Q: The target is a barstar (barnase inhibitor) domain-containing protein from Micromonosporaceae.

Target sequence: MREAGTVNVVIDGRFILDEADLHRRLAGALGYGPYYCHDLDDLGRRLASGDPRPLQLVWIYAASLRLALGLELYDRYVRTLEEIEATDVGRDWNERFIFRVFE

Starting antibody Fv, numbered sequentially along each chain: VH: EVQLVESGGGVVQPGRSLRLSCAASGFTIGRSEMHWVRQAPGRGLEWVAVIMRFGSETHYVDSVKGRFTISRDNSKNTLYLQMNSLRAEDTAVYFCASFTAFSQTPFAYWGQGTLVTVSS VL: DIQMTQSPSSLSASVGDRVTITCRASQSTFSFINWYQQKPGKAPNLLIFANSMLQSGVPSRFSGSGSGTEFTLTISSLQPEDFAAYYCLQAVSDQSTFGQGTRLEIK

Predicted starting complex, target first:
């Protein structure tokens, strides 16, 4: 088999208006189709088991994103994404989902 | 204002134990990825251990596995490093270091360090 | 595990010089490189995170660049307060790896 292509998805928090906007951007970047539910549960299932590795999701200007989502919702997303990344600990780098968030 | 203050360092003989503490103020350590980093005299920085935010998952550099235990007490906003079976090569200044509370900017906050000397 | 190799290990330079410090990762990874300055007897301070993002309060003469396995920290016009040790860092959830350090000294 040929080497897997790298998927590197960057979300710029300055351009995210709300949770719905975040999901529209993720769906476009990750190639999700019309059955994507636009919620954290379906995002989490796809990132954990559906999407091929390697995969990196990067949020930049995350203070703006936190403002757009509110603290409670932001924390829920970050916790979920970090938990998904943690399930790949111990694998080779090219077999991991990696989540990075920078303010 | 974020502050991290380490304590518990000292001079001990090989084979003995020490417990380091890191008192945090200005943020909640349970929301931050917390680390210990050490620096032997005249040497570079070496990462030692992490305890993850929102839980108790921990990881260690291989040279200290089975001997060191990182932990925290959220009610005291304090991070700990229990160091057992100390060896001469563990001699270093030990720093408490934190990622940012809302992101993964690594080691944005540092304490001033506490010296551990292991010698006979 | 990823090894981070810095070069040079030491460097002498004059005020006003342009200085470049290089860090190489033993494997190509998705992880980002971060840069720290440390003065004698003090804790490190963050300069650059995520390869090229300047930490708040850090002078604009500091910049970072690079990708893949090779990364650089550049000081465009060296100031007296910049004589210090510099470290690169690659951090991931289960490990963090510093470069060996670069000592920048006054010529």
């Amino acid at each position: 088999m040929r080497e897997a292509g790298t998927v590197n998805v960057v979300i710029d928090g300055r351009f995210i208006l709300d949770e719905a906007d975040l999901h529209r951007r993720l769906a476009g970047a990750l190639g999700y189709g019309p059955y994507y539910c636009h919620d954290l549960d379906d995002l989490g299932r796809r990132l954990a088991s559906g999407d091929p590795r390697p995969l990196q999701l990067v949020w930049i200007y995350a203070a703006s994103l936190r403002l757009a989502l509110g603290l409670e919702l932001y924390d829920r997303y970050v916790r979920t994404l970090e938990e998904i990344e943690a399930t790949d600990v111990g694998r080779d780098w090219n077999e991991r989902f990696i989540f990075r968030v920078f303010e | 204002e974020v502050q991290l203050v380490e304590s518990g360092g000292g001079v001990v003989q090989p084979g003995r134990s020490l417990r380091l503490s890191c008192a945090a103020s200005g943020f909640t350590i349970g929301r931050s990825e917390m680390h210990w980093v050490r620096q032997a005299p005249g040497r570079g920085l070496e990462w030692v251990a992490v305890i993850m935010r929102f839980g108790s998952e921990t990881h260690y550099v291989d040279s200290v596995k089975g001997r060191f235990t990182i932990s925290r007490d959220n009610s005291k906003n304090t991070l700990y490093l229990q160091m057992n079976s100390l060896r001469a090569e563990d001699t270093a200044v030990y720093f408490c270091a934190s990622f940012t509370a809302f992101s993964q900017t690594p080691f944005a906050y540092w304490g001033q360090g506490t010296l551990v000397t292991v010698s006979s | 595990d990823i090894q981070m190799t810095q070069s040079p290990s030491s460097l002498s330079a004059s005020v006003g010089d342009r200085v470049t410090i290089t860090c190489r990762a033993s494997q190509s990874t998705f992880s980002f490189i971060n840069w720290y300055q440390q003065k004698p007897g003090k804790a490190p301070n963050l300069l650059i995170f995520a390869n090229s993002m300047l930490q708040s309060g850090v002078p604009s003469r500091f910049s970072g660049s690079g990708s893949g396995t090779e990364f650089t920290l550049t000081i465009s016009s060296l100031q007296p307060e910049d004589f210090a040790a510099y470290y690169c860092l690659q951090a991931v959830s289960d490990q963090s790896t510093f470069g060996q350090g670069t000592r920048l000294e006054i010529k």

A: All structures and binding outcomes here are computed, not measured.

Q: What happens with VH Arg31 to Gln, Phe54 to Trp and Thr105 to Met? Arg31 salt-bridges target Asp75, Phe54 rests on target Arg79, and Thr105 grazes target residues 101–103.

A: The calculation strongly disfavors this variant, and no reliable pose emerges. Losing the charge pair may contribute, but the swaps cannot be separated.

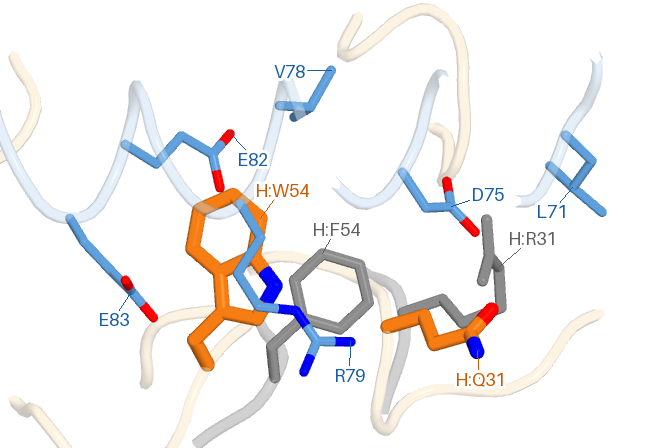
VH Arg31 to Gln and Phe54 to Trp, overlaid on the earlier pose near target Asp75 and Arg79, with old side chains gray, new ones orange and target residues blue. These views use one predicted model apiece and draw its polar contacts as dashes; the text follows the consensus of the predictions, so the two can differ.

Q: And VH Phe54 to Asn with VL Ser93 to Leu? Phe54 contacts target Arg79, while Ser93 skims target Glu85, Val89 and Arg100.

A: It underperforms in silico. The binder shifts, Asn54 only brushes target Val89, and Leu93 meets target Arg96. VL Phe32 leaves target Phe102, a possible cost.

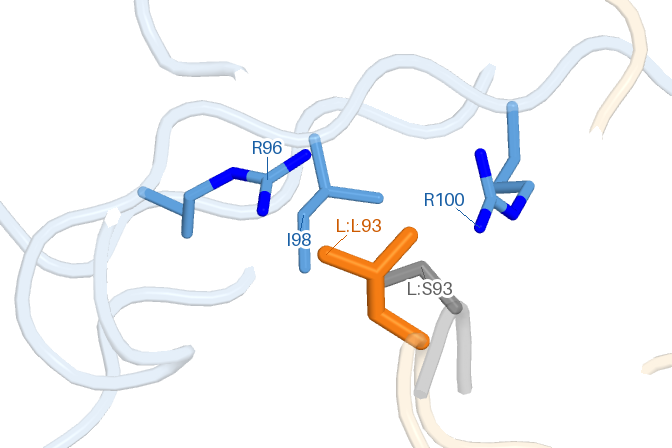
VL Ser93 to Leu near target Arg96, with the old binder overlaid on the new pose.

Q: What about VH Met52 to Lys with VL Phe32 to Leu? Met52 has no stable contact; Phe32 lies against target Val58 and Phe102.

A: The pair is favored by the calculation and becomes the working design. Leu32 packs against target Arg100 and Phe102, and VL Phe30 gains target Trp93. Lys52 makes no lasting contact, so a better fit around leucine is plausible, though neither swap is isolated.

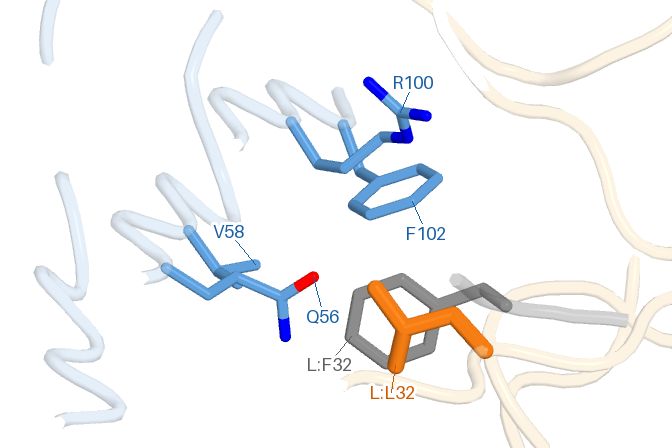
VL Phe32 to Leu beside target Val58, Arg100 and Phe102.

Q: Take VH Gln104 to Glu, with VL Leu32 to Glu and Asp94 to Phe. Gln104 hydrogen-bonds to target Glu82 and the Val101 backbone, Leu32 covers target Arg100 and Phe102, and Asp94 salt-bridges target Arg96.

A: This underperforms badly in silico, with no dependable pose. Glutamate lacks glutamine's hydrogen-bond donor and could repel target Glu82; removing the salt bridge may also hurt.

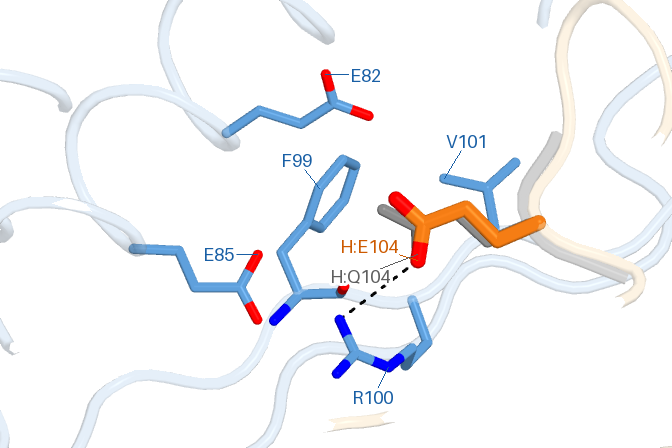
VH Gln104 to Glu near target Glu82 and Val101.

Q: How does VH Phe102 to Tyr fare? This CDR-H3 ring sits against target Arg66 and Leu71, and the backbone bonds to target Tyr74.

A: It outperforms in silico and joins the working design. The same contacts persist, so they do not explain the gain. A hydroxyl may simply suit this partly polar helical surface.

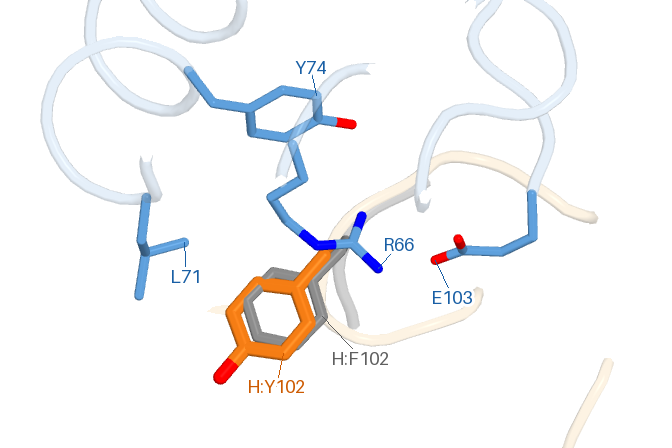
VH Phe102 to Tyr among target Arg66, Leu71 and Tyr74.

Q: And VL Leu32 to Asn? In CDR-L1, the leucine now touches target Val58, Arg100 and Phe102.

A: The calculation disfavors it. Asn32 hydrogen-bonds to target Gln56, but the leucine's packing disappears, along with VH contacts to target Arg100, Phe102 and Glu103. In this setting, one new bond apparently cannot compensate.

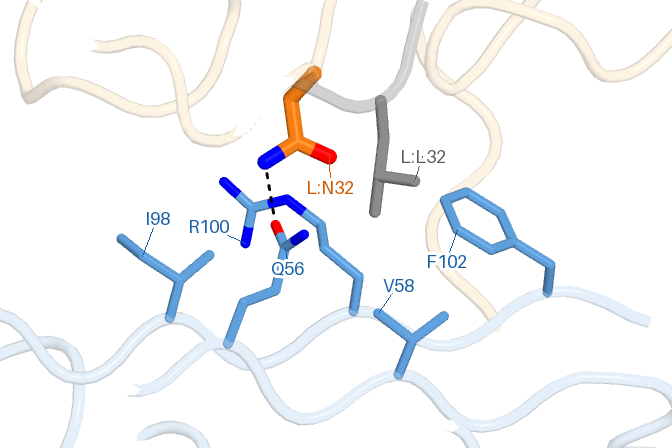
VL Leu32 to Asn near target Gln56, Val58 and Phe102.

Q: Suppose VL Leu32 to Asn, at that same patch, accompanies VH Thr105 to Ser. Thr105 now bonds to the backbone of target Glu103.

A: That is heavily disfavored by the calculation. The pose moves, Ser105 disengages, Asn32 hardly reaches the target, and VH Tyr102 loses target Leu71 and Tyr74. Threonine's methyl group may help hold the loop in shape.

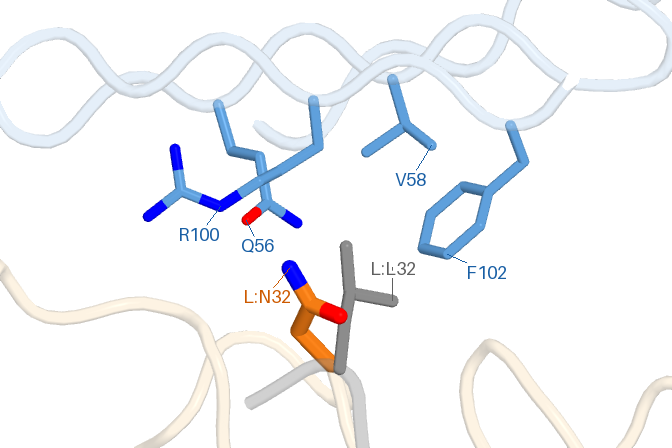
VL Leu32 to Asn with target Gln56, Arg100 and Phe102.

Q: What of VH Arg53 to Leu, VH Gln104 to Tyr and VL Val92 to Phe? Arg53 salt-bridges target Glu82, Gln104 bonds to target Glu82, Arg100 and Val101, and Val92 touches target Trp93.

A: The variant underperforms severely in silico and yields no trustworthy pose. Replacing both partners of target Glu82 is a likely cause, though added bulk could matter.

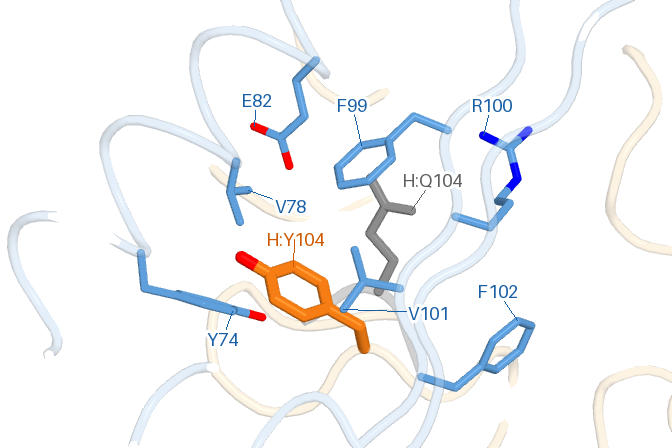
VH Gln104 to Tyr amid target Glu82, Arg100 and Val101.

Q: And VH Thr100 to His with VL Ala91 to Tyr? Thr100 brushes target Glu103; Ala91's backbone bonds to target Arg100.

A: The calculation disfavors them. His100 packs against target Glu103, and Tyr91 keeps the backbone bond while leaning on target Arg100. VH Gln104 trades its bond to that arginine for one to target Phe99, perhaps through crowding.

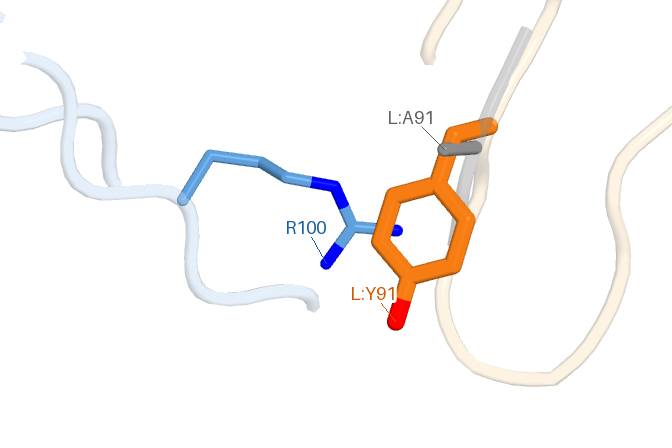
VL Ala91 to Tyr beside target Arg100.

Q: What does VH Gln104 to Asn do alone, given the glutamine's bonds to target Glu82, Arg100 and Val101?

A: It underperforms sharply in silico. Asn104 holds no stable contact, and its VH neighbors Ser103 and Thr105 lose contacts too. One methylene shorter, the amide probably cannot bridge the target's helix and strand.

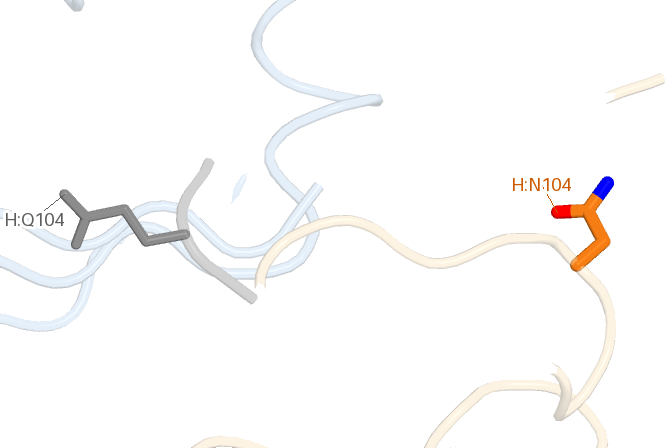
VH Gln104 to Asn, with the old binder overlaid on the new pose and no target residue close enough to draw.

Q: Consider VH Phe54 to Tyr, with VL Leu32 to Asn and Val92 to Leu. Phe54 touches target Arg79, Leu32 target Val58, Arg100 and Phe102, and Val92 target Trp93.

A: This combination is favored by the calculation and becomes the working design. Tyr54 hydrogen-bonds to target Asp75, and Asn32 to target Gln56 and Arg100. Leu92 spans target Trp93 and Ile98, its backbone bonding to target Arg100. Since Asn32 is disfavored alone, the gain presumably depends on one or both companions.

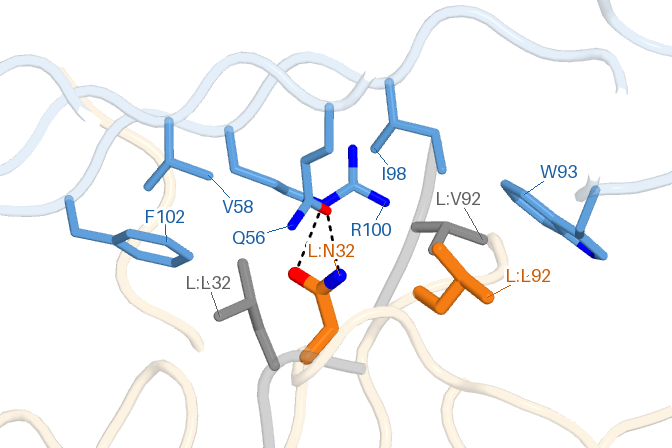
VL Leu32 to Asn and Val92 to Leu near target Gln56, Trp93, Ile98 and Arg100.

Q: What about VH Thr105 to Ser and Pro106 to Gln? Thr105 bonds to the target Glu103 backbone, and Pro106 rests on target Phe102.

A: The calculation disfavors this by a wide margin. Both positions disengage, and the shifted pose puts like charges together: VH Glu33 near target Glu82, and VH Lys52 near target Arg100. CDR-H3 may have become too flexible.

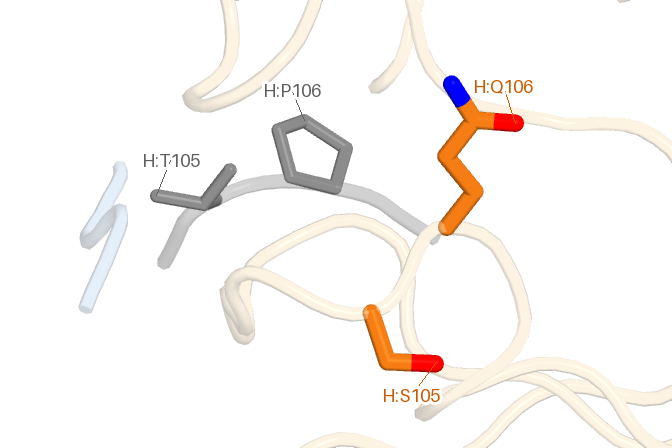
VH Thr105 to Ser and Pro106 to Gln, with the old binder overlaid on the new pose and no target residue within drawing range.

Q: And VH Gly55 to Thr, VH Thr105 to Ser and VL Met53 to Ile? Gly55 has no regular partner, Thr105 holds target Glu103, and Met53 covers target Ile60 and Tyr61.

A: In silico, it underperforms greatly. The binder moves, Thr55 and Ser105 lack stable contacts, and Ile53 retains only target Ile60. Ser105 is a recurring suspect, though never tested alone.

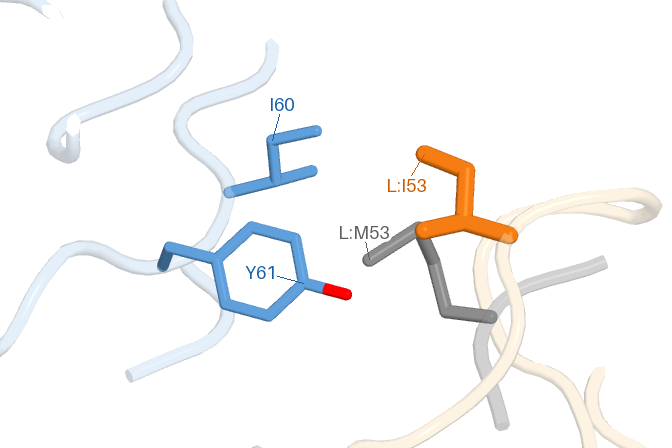
VL Met53 to Ile beside target Ile60 and Tyr61.

Q: How about VH Pro106 to Gln, at target Phe102, with VL Met53 to Ile, at target Ile60 and Tyr61?

A: This is strongly disfavored by the calculation. Ile53 keeps both partners, but Gln106 disengages and the pose shifts, which suggests that losing the rigid proline is the greater cost.

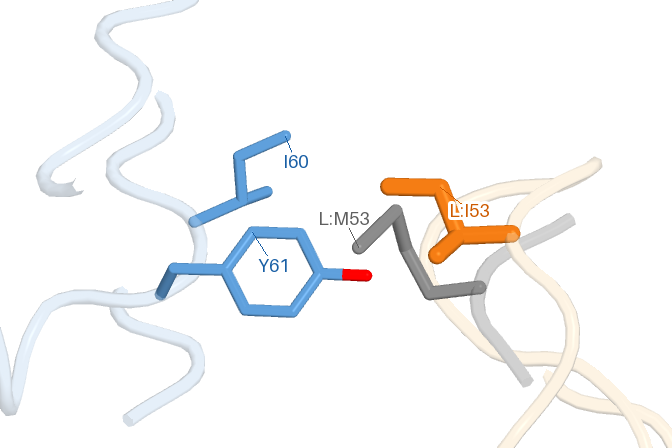
VL Met53 to Ile with target Ile60 and Tyr61.

Q: And VH Gln104 to Asn, with VL Asn32 to Phe and Ala91 to Val? Gln104 bonds to target Glu82 and Val101, Asn32 to target Gln56 and Arg100, and Ala91 now just grazes that arginine.

A: It underperforms by far in silico. Phe32 packs against target Val58, Arg100 and Phe102, and Val91's backbone bonds to that arginine. Asn104 keeps backbone pairing with target Val101 but misses target Glu82, again suggesting insufficient reach.

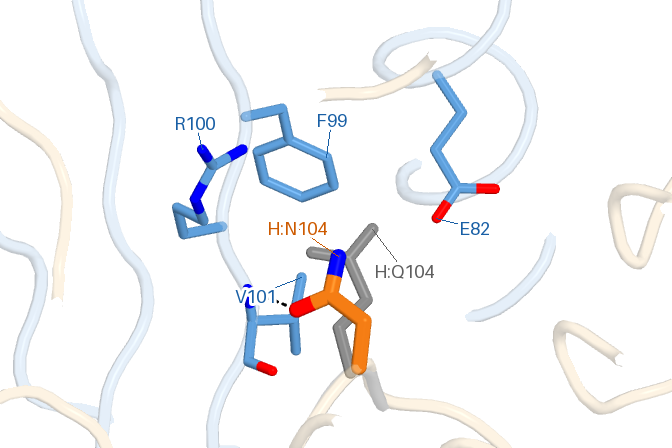
VH Gln104 to Asn near target Glu82 and Val101.

Q: Which design comes out best overall?

A: The working design with VH Lys52, Tyr54 and Tyr102 and VL Asn32 and Leu92 far outperforms the start in silico, with a confidently predicted interface.

Final sequence: VH: EVQLVESGGGVVQPGRSLRLSCAASGFTIGRSEMHWVRQAPGRGLEWVAVIKRYGSETHYVDSVKGRFTISRDNSKNTLYLQMNSLRAEDTAVYFCASFTAYSQTPFAYWGQGTLVTVSS VL: DIQMTQSPSSLSASVGDRVTITCRASQSTFSNINWYQQKPGKAPNLLIFANSMLQSGVPSRFSGSGSGTEFTLTISSLQPEDFAAYYCLQALSDQSTFGQGTRLEIK

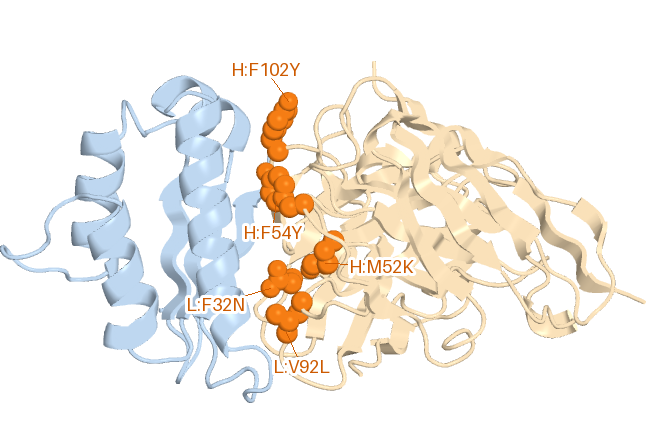
The final complex, with the target pale blue, the binder pale orange and changed side chains as orange spheres.

Q: What does this target want from a binder?

A: The predictions favor a CDR-H3 anchored on the target's 100–103 stretch. VH Gln104 has the length and hydrogen-bond donor to link target Glu82 with the Val101 backbone, supported by VH Thr105 and Pro106. On the target's helices, they favor VH Tyr102 against Arg66 and Leu71, and the best design meets Asp75 and Glu82 with VH Arg31, Arg53 and Tyr54.

Hydrophobic side chains suit the target's strand face and Trp93: VL Phe30 and Leu92 cover target Trp93 and Ile98, while VL Phe49 and Ala50 cover target Phe102. VL 32 accepts leucine, or asparagine alongside VH Tyr54 and VL Leu92.

The predictions argue most clearly against shortening VH Gln104. Judging only from combined swaps, they also discourage acid or bulk there, replacing VH Thr105 or Pro106, enlarging VL Ala91, and removing salt bridges.